# Editing a minibinder against a HIT family protein

The target is a HIT family protein from Pseudomonadota.

Target sequence: METVFTRILAGEIPAAIIHRDARLFAFMDAGQLNPGHVLVAPCEPYATLLDMDEDLAADLMRLAHRVARAVQDAFQPAGLTLLQANRPAGWQTVPHAHIHVLPRHENDGVGLVWPRKDPGIEILREYAARIRLN

Starting minibinder: SLTEEEAREKYRRDFEFMKEQMEDMKRRFHEAGVYEFEPIYERFDELAEKMRETIEEGDPERFEELFDFYLRNTQ

The two are predicted to dock like this:
């Protein structure tokens, strides 16, 4: 499958690439929500994180961590947000798994709002019981 | 560097690619009931319609406007 990220990797769409190996790459986000905003992605266009094998998903996060430390050193942001979105309901816009490394600053206009619920501890235990880790 | 004909062919490919990607994104988000991106789709449709004929005329600045708009708003 062809995505904007596979075309960047092929040199068909210009981007500032930071890192590239056989399985993973990192490049500057075109919109730069704040200076230093990086995308970290597998070279292969897995649609979501859920489609990746566990070892590749772990390596993706390892690269994102290295990038986050480098971004912290270079841009000295007040904070960092790592985001990984899956599917439209999760606001995944490019159907190619990726992690945002997003520098944050006070009042930067980046909206992350979680309308909280209060289900109570018994319901939380019911939710937890439905989740099986293998 | 690309010749003029090679550049025009690249713009046609990129235009069709972006159009397909944006239409797929719009469809998938509508199926999920997510409408936060409607202003982007509407703006893209307007730009794409205006730019379709300019690709044949070889106007790279107008093409790059659509391309940059797509990249900035969908990554």
């Amino acid at each position: 499958m062809e995505t904007v990220f596979t075309r960047i990797l092929a040199g068909e769409i210009p981007a500032a690439i930071i890192h590239r190996d056989a399985r993973l790459f990192a490049f500057m986000d075109a919109g730069q929500l704040n200076p230093g905003h990086v995308l970290v992605a597998p070279c292969e266009p897995y649609a979501t994180l859920l489609d990746m094998d566990e070892d590749l998903a772990a390596d993706l996060m390892r690269l994102a961590h290295r990038v986050a430390r480098a971004v912290q050193d270079a841009f000295q942001p007040a904070g960092l947000t790592l985001l990984q979105a899956n599917r439209p309901a999760g606001w995944q816009t490019v159907p190619h798994a990726h992690i945002h490394v997003l520098p944050r600053h006070e009042n930067d206009g980046v909206g992350l709002v979680w309308p909280r619920k209060d289900p109570g501890i018994e319901i939380l235990r019911e939710y937890a019981a439905r989740i099986r880790l293998n | 560097s690309l010749t003029e004909e090679e550049a025009r062919e690249k713009y046609r490919r990129d235009f069709e690619f972006m159009k397909e990607q944006m239409e797929d994104m719009k469809r998938r988000f509508h199926e999920a009931g997510v409408y936060e991106f409607e202003p982007i789709y509407e703006r893209f449709d307007e730009l794409a319609e205006k730019m379709r004929e300019t690709i044949e005329e070889g106007d790279p600045e107008r093409f790059e406007e659509l391309f940059d708009f797509y990249l900035r708003n969908t990554q």

All structures here, and all verdicts on whether an edit helps, harms or preserves binding, are computed rather than measured.

## 1. D14W/Q75N

D14W/Q75N is predicted to weaken binding greatly. In the starting binder, Asp14 on helix 1 forms a salt bridge with target Arg7, while the terminal Gln75 rests against target Phe5 and Leu39 and hydrogen-bonds to the backbone of Ala30. Tryptophan removes the charge and asparagine shortens the reach, but the candidate cannot be placed reliably, so its contacts are unknown.

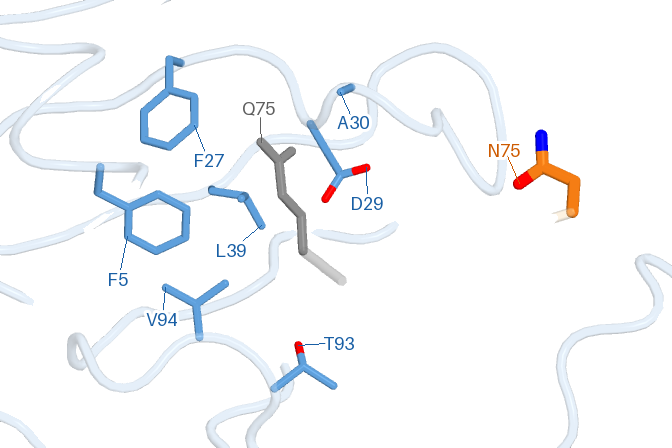
Q75N overlaid on the starting pose, with the old side chain gray, the new one orange, and target residues including Phe5, Ala30 and Leu39 blue. Here and below, any dashes link polar atoms that lie close in one sampled model; only those that persist from model to model count as bonds in the text.

## 2. D14L/T74V

Predicted affinity rises with D14L/T74V. Binder Leu14 trades the salt bridge for hydrophobic contact with target Ile13. On helix 3, Val74 keeps threonine's hydrogen bond to target Thr93, which uses the binder's backbone and needs no hydroxyl. Added nonpolar surface at either position may explain the gain, and this becomes the working design.

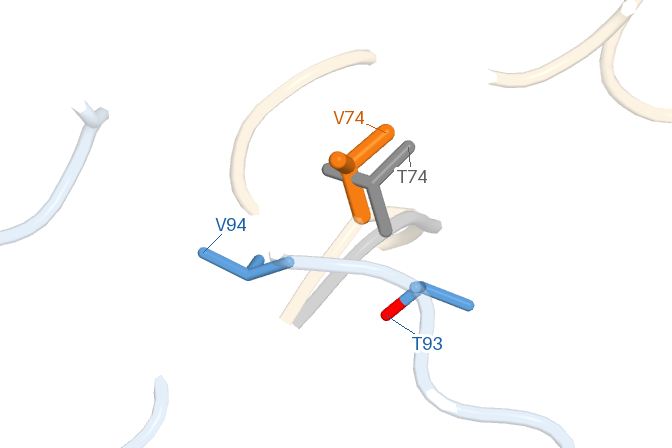
T74V beside target Thr93 and Val94.

## 3. L14V/Q75S

The L14V/Q75S candidate is predicted to bind worse and is dropped. Its placement is uncertain, but the shorter side chains may fail to reach target Ile13 from position 14, or target Phe5 and Leu39 from position 75.

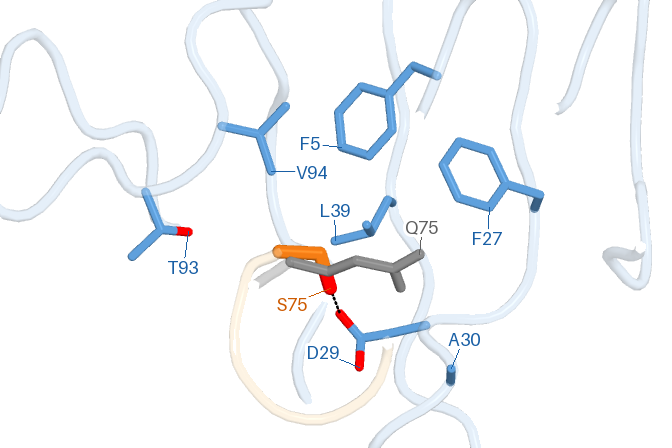
Q75S near target Phe5, Ala30 and Leu39.

## 4. M25V/R28K

With M25V/R28K, predicted binding is much weaker. On the working design's first helix, Met25 lies against target Thr93, and Arg28 grazes the same loop. No dependable arrangement emerges for the candidate, though valine's shorter reach and poorer fit in helices could contribute.

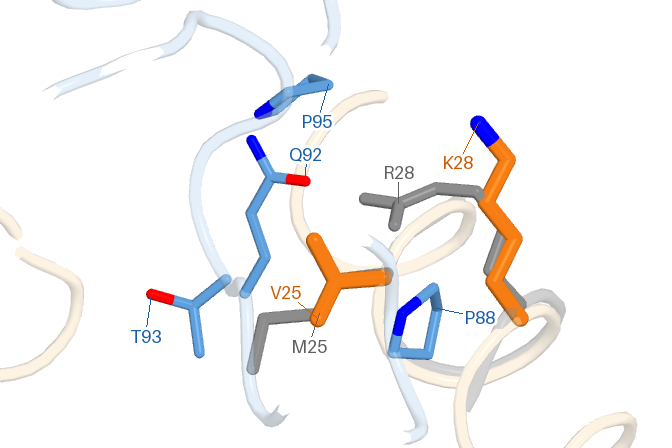
M25V/R28K with target Pro88, Gln92, Thr93 and Pro95.

## 5. E36Y/F67W

E36Y/F67W is inferior by the score. In the binder's loop, Tyr36 meets target Trp91 as glutamate did, but neighboring Phe37 loses its contact with that ring. On helix 3, Trp67 retains target Ile13 and gives up Pro14. Either loss could matter, and the pair is set aside.

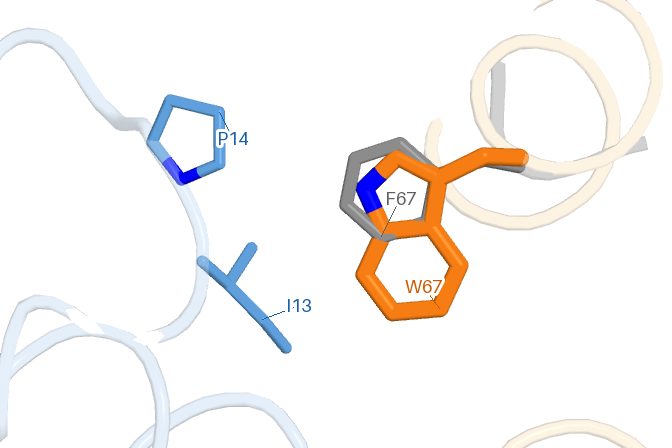
F67W beside target Ile13 and Pro14.

## 6. L14A/Q75T

Predicted affinity falls with L14A/Q75T. Binder Ala14 no longer reaches target Ile13. Binder Thr75 still touches target Phe5, but loses Leu39 and the hydrogen bond to Ala30. Both replacements seem too short to do their predecessors' work.

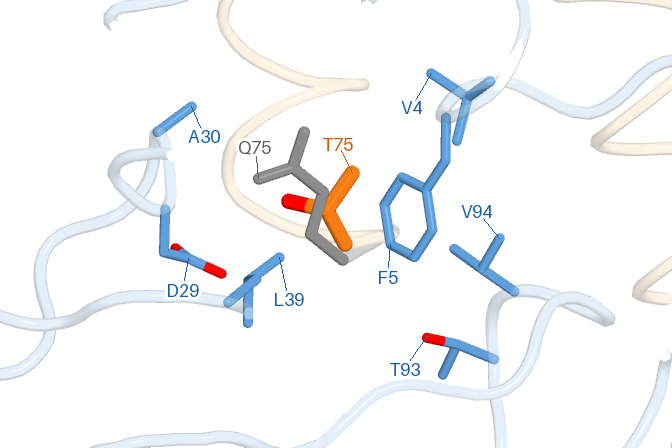
Q75T near target Phe5, Ala30 and Leu39.

## 7. Q21Y/V74Q

Q21Y/V74Q is predicted to bind far worse. In the working design, Gln21 only brushes target Glu2, and Val74 bonds through its backbone to target Thr93. Larger residues might crowd these spots, but the modelled complex is too uncertain to show a cause.

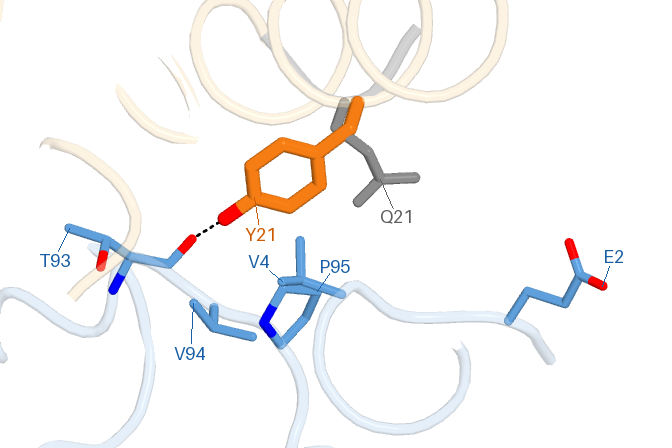
Q21Y with target Glu2, Val4 and Thr93.

## 8. R12E/Q75M

R12E/Q75M is predicted to strengthen binding. Binder Met75 gives up glutamine's hydrogen bond but nestles among target Val4, Phe5, Phe27, Asp29, Ala30 and Leu39, a mostly hydrophobic pocket suited to a flexible, nonpolar chain. Elsewhere, binder Phe67 loses target Pro14.

Position 12 has no lasting target contact before or after, so methionine is the likelier contributor, though it is not tested alone. Both edits enter the working design.

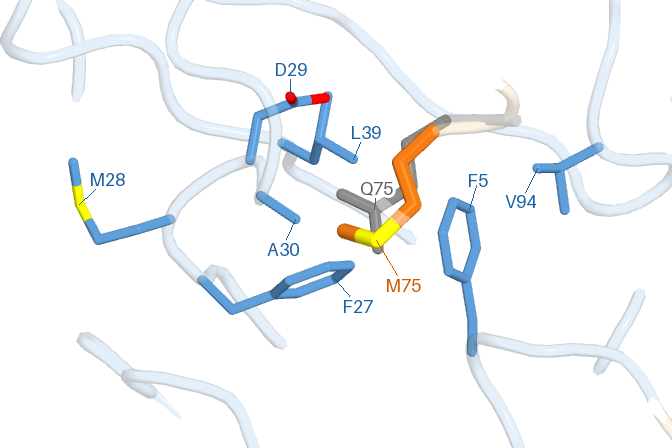
Q75M among target Phe5, Phe27, Asp29, Ala30 and Leu39.

## 9. F29H/V74T

Predicted binding is weaker after F29H/V74T. Binder Phe29 spreads across target Pro88, Trp91, Gln92 and Thr93; histidine keeps only the Pro88 packing and adds a hydrogen bond to the Gln92 backbone. Binder Thr74 preserves its backbone bond, while Met75 loses target Asp29. The new polar bond may not repay the lost packing.

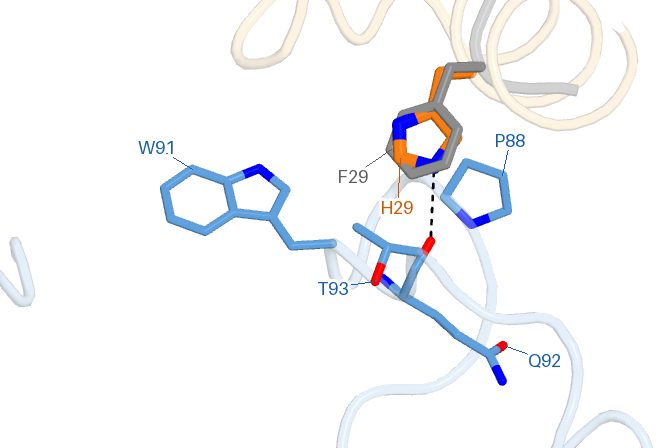
F29H beside target Pro88, Trp91, Gln92 and Thr93.

## 10. Y41I/K50E

Y41I/K50E is superior by the score and is carried forward. Neither helix 2 position touches the target consistently, before or after. Binder Val34 nevertheless gains target Pro88 and Ala89, while Phe29 loses target Trp91 and Leu71 loses target Ile13. The helices may settle differently, but the contacts do not clearly explain the gain.

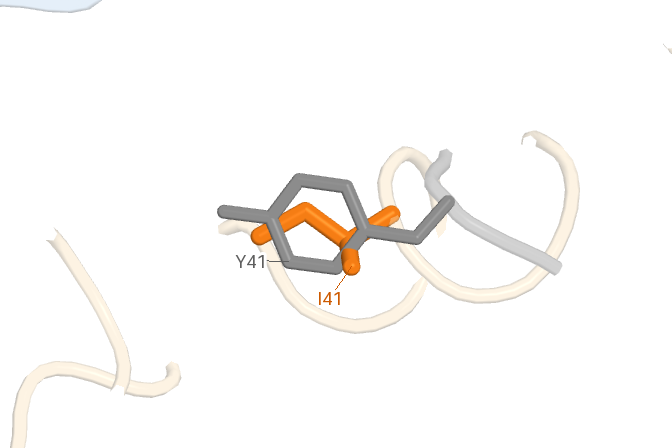
Y41I, with no target residue close enough to draw.

## 11. E4P/I40L

E4P/I40L leaves predicted affinity about the same. Neither position engages the target steadily in either form. Binder Leu71 regains target Ile13 and Val74 picks up target Val94, to no evident benefit, so the working design stands.

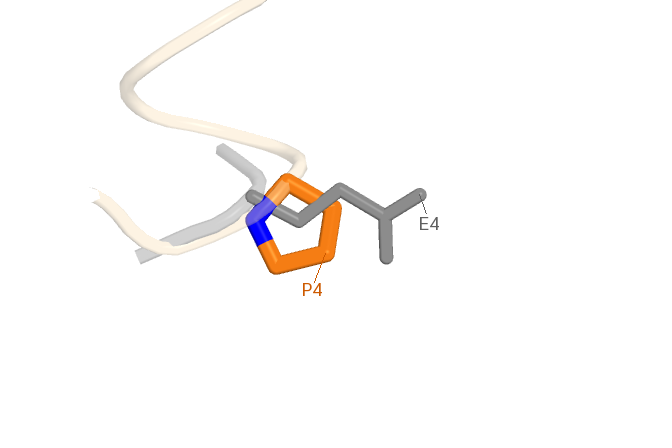
E4P, with no target residue near enough to show.

## 12. D24K/M75Y

Predicted affinity falls sharply with D24K/M75Y. Binder Tyr75 touches all of methionine's current partners, which now include target Ile8, and adds Val4. Binder Lys24 loses aspartate's faint contact with target Pro95. Nearby Arg28 shifts onto target Pro88, surrendering Pro95 and a hydrogen bond to the Thr93 backbone.

Lysine may repel that arginine one helical turn away, or the rigid tyrosine may strain the pocket. This candidate cannot separate the two.

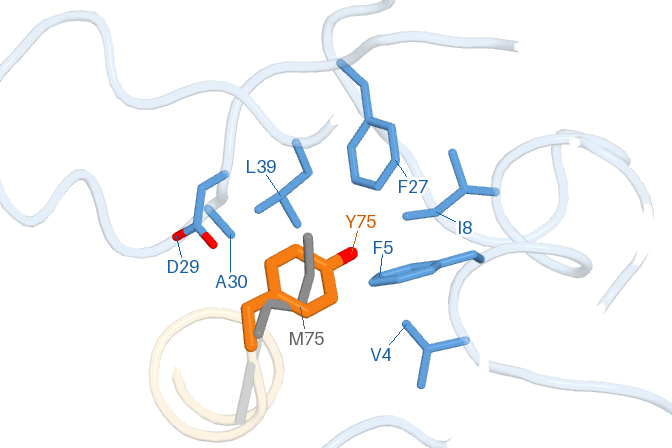
M75Y among target Phe5, Ile8, Phe27 and Leu39.

## 13. F29I/E36P

F29I/E36P is predicted to weaken binding severely. The working design sets Phe29 against target Pro88, Gln92 and Thr93, and Glu36 against target Trp91. Removing the flat ring or stiffening the loop with proline could spoil that fit, though there is no trustworthy model of the new contacts.

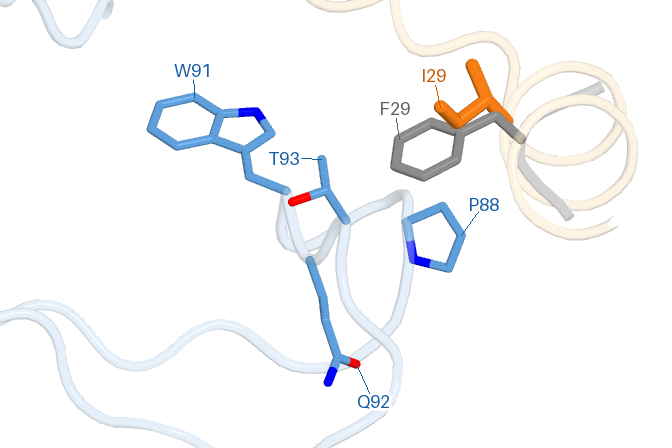
F29I near target Pro88, Trp91, Gln92 and Thr93.

## 14. F17A/M75D

The F17A/M75D candidate is far inferior by the score. Binder Phe17 covers target Glu2, Thr3, Val4 and Arg7, whereas alanine reaches only Arg7. Binder Asp75 abandons methionine's packing and brings a negative charge close to target Asp29. Lost coverage and charge repulsion are both plausible costs.

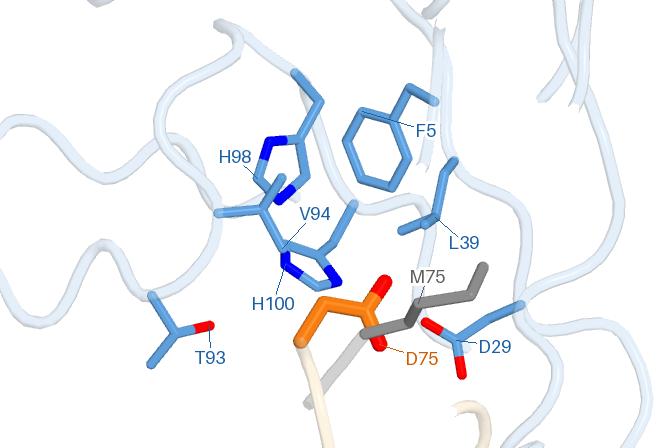
M75D with target Phe5, Asp29, Leu39, His98 and His100.

## 15. F29H/F37Y

F29H/F37Y is predicted to bind worse. Binder His29 again bonds to the target's Gln92 backbone and loses Thr93. Binder Tyr37 keeps target Thr93 but swaps packing against Trp91 for a hydrogen bond to its backbone, and binder Glu36 also loses that tryptophan. Despite gains by Tyr70 and Leu71 on the binder's third helix, the result suggests that this target loop favors nonpolar cover over extra hydrogen bonds.

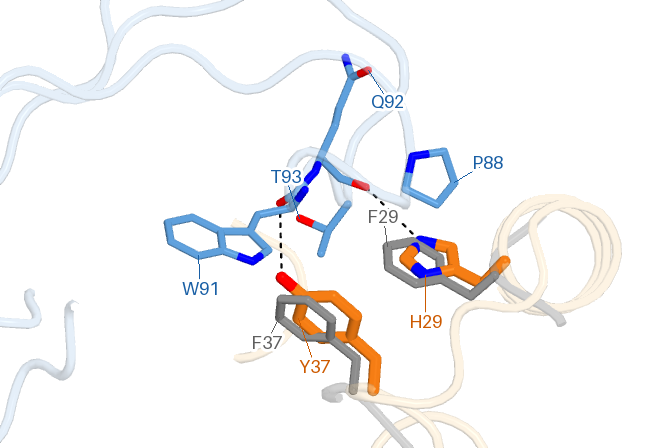
F29H/F37Y beside target Pro88, Trp91, Gln92 and Thr93.

## 16. E36Y/F67L

Predicted binding is stronger with E36Y/F67L, and both edits join the working design. Binder Tyr36 offers target Trp91 an aromatic partner in place of glutamate. Leu67 only skims target Ile13 and Pro14, while binder Leu71 takes over the Ile13 packing that Phe67 supplied.

E36Y also appears in candidate 5, alongside a bulky Trp67. The contrast hints that smaller suits position 67, although the two backgrounds differ.

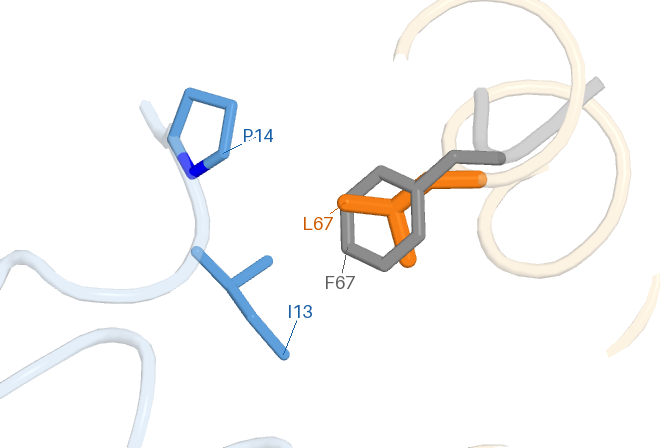
F67L beside target Ile13 and Pro14.

## 17. L67W/V74Q

With L67W/V74Q, predicted affinity falls steeply. Binder Trp67 contacts target Ile13, which binder Leu14 loses. Gln74 leans on target Val94, and the backbone bond to target Thr93 passes to Met75, which loses target Phe5 and Ile8. The binder's tail appears to slip partly out of the pocket, and new contacts from its Gln21 and Tyr70 do not compensate.

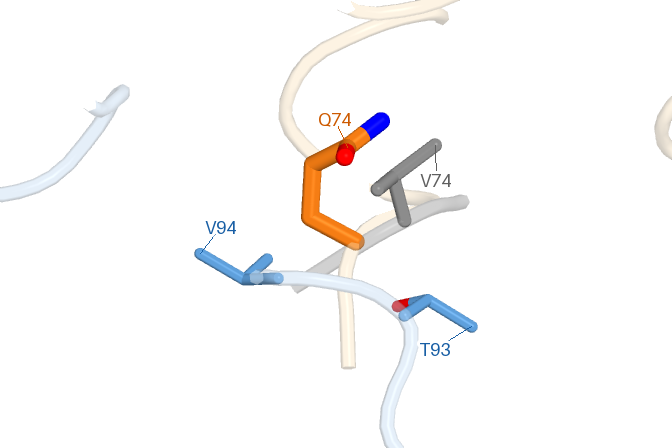
V74Q beside target Thr93 and Val94.

## What this target wants from a binder

The best design is candidate 16, which carries R12E/D14L/E36Y/Y41I/K50E/F67L/T74V/Q75M. Its interface is modelled with confidence, and it is predicted to bind far better than the starting design.

Final sequence: SLTEEEAREKYERLFEFMKEQMEDMKRRFHEAGVYYFEPIIERFDELAEEMRETIEEGDPERFEELLDFYLRNVM

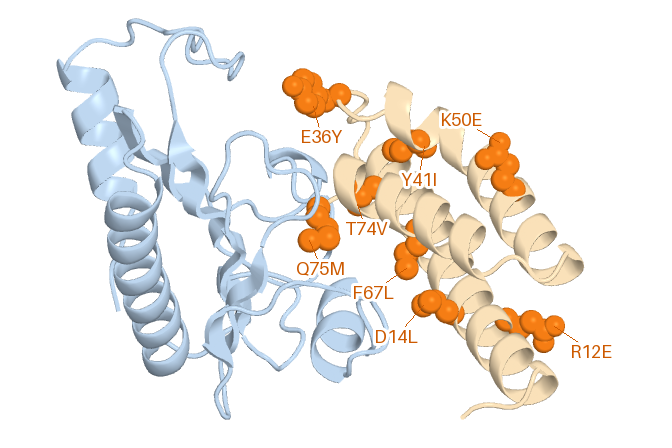
The final complex, with the target pale blue, the binder pale orange and side chains that differ from the start as orange spheres.

The predictions favor a largely hydrophobic interface, though paired edits make each position's preference an inference. At binder position 75, they favor flexible methionine in the pocket lined by target Phe5, Ile8, Phe27 and Leu39. Beside it, compact Val74 keeps a backbone bond to target Thr93, and Arg72 lies against target Ala30 and Gly31.

Near the target's N-terminus, the favored binder uses Phe17 for broad cover and leucines at 14 and 71 against target Ile13. Along the target's Pro88 to Pro95 stretch, it presents aromatic Phe29, Tyr36 and Phe37, supported by nonpolar Met25, Ala32 and Val34 and a hydrogen bond from Arg28.

The predictions argue against short polar or acidic residues at 75, and possibly tyrosine there. They also disfavor candidates with tryptophan at 67, glutamine at 74, trimmed hydrophobic side chains at 14, 17 or 25, or hydrogen bonds gained at the expense of ring packing at 29 and 37.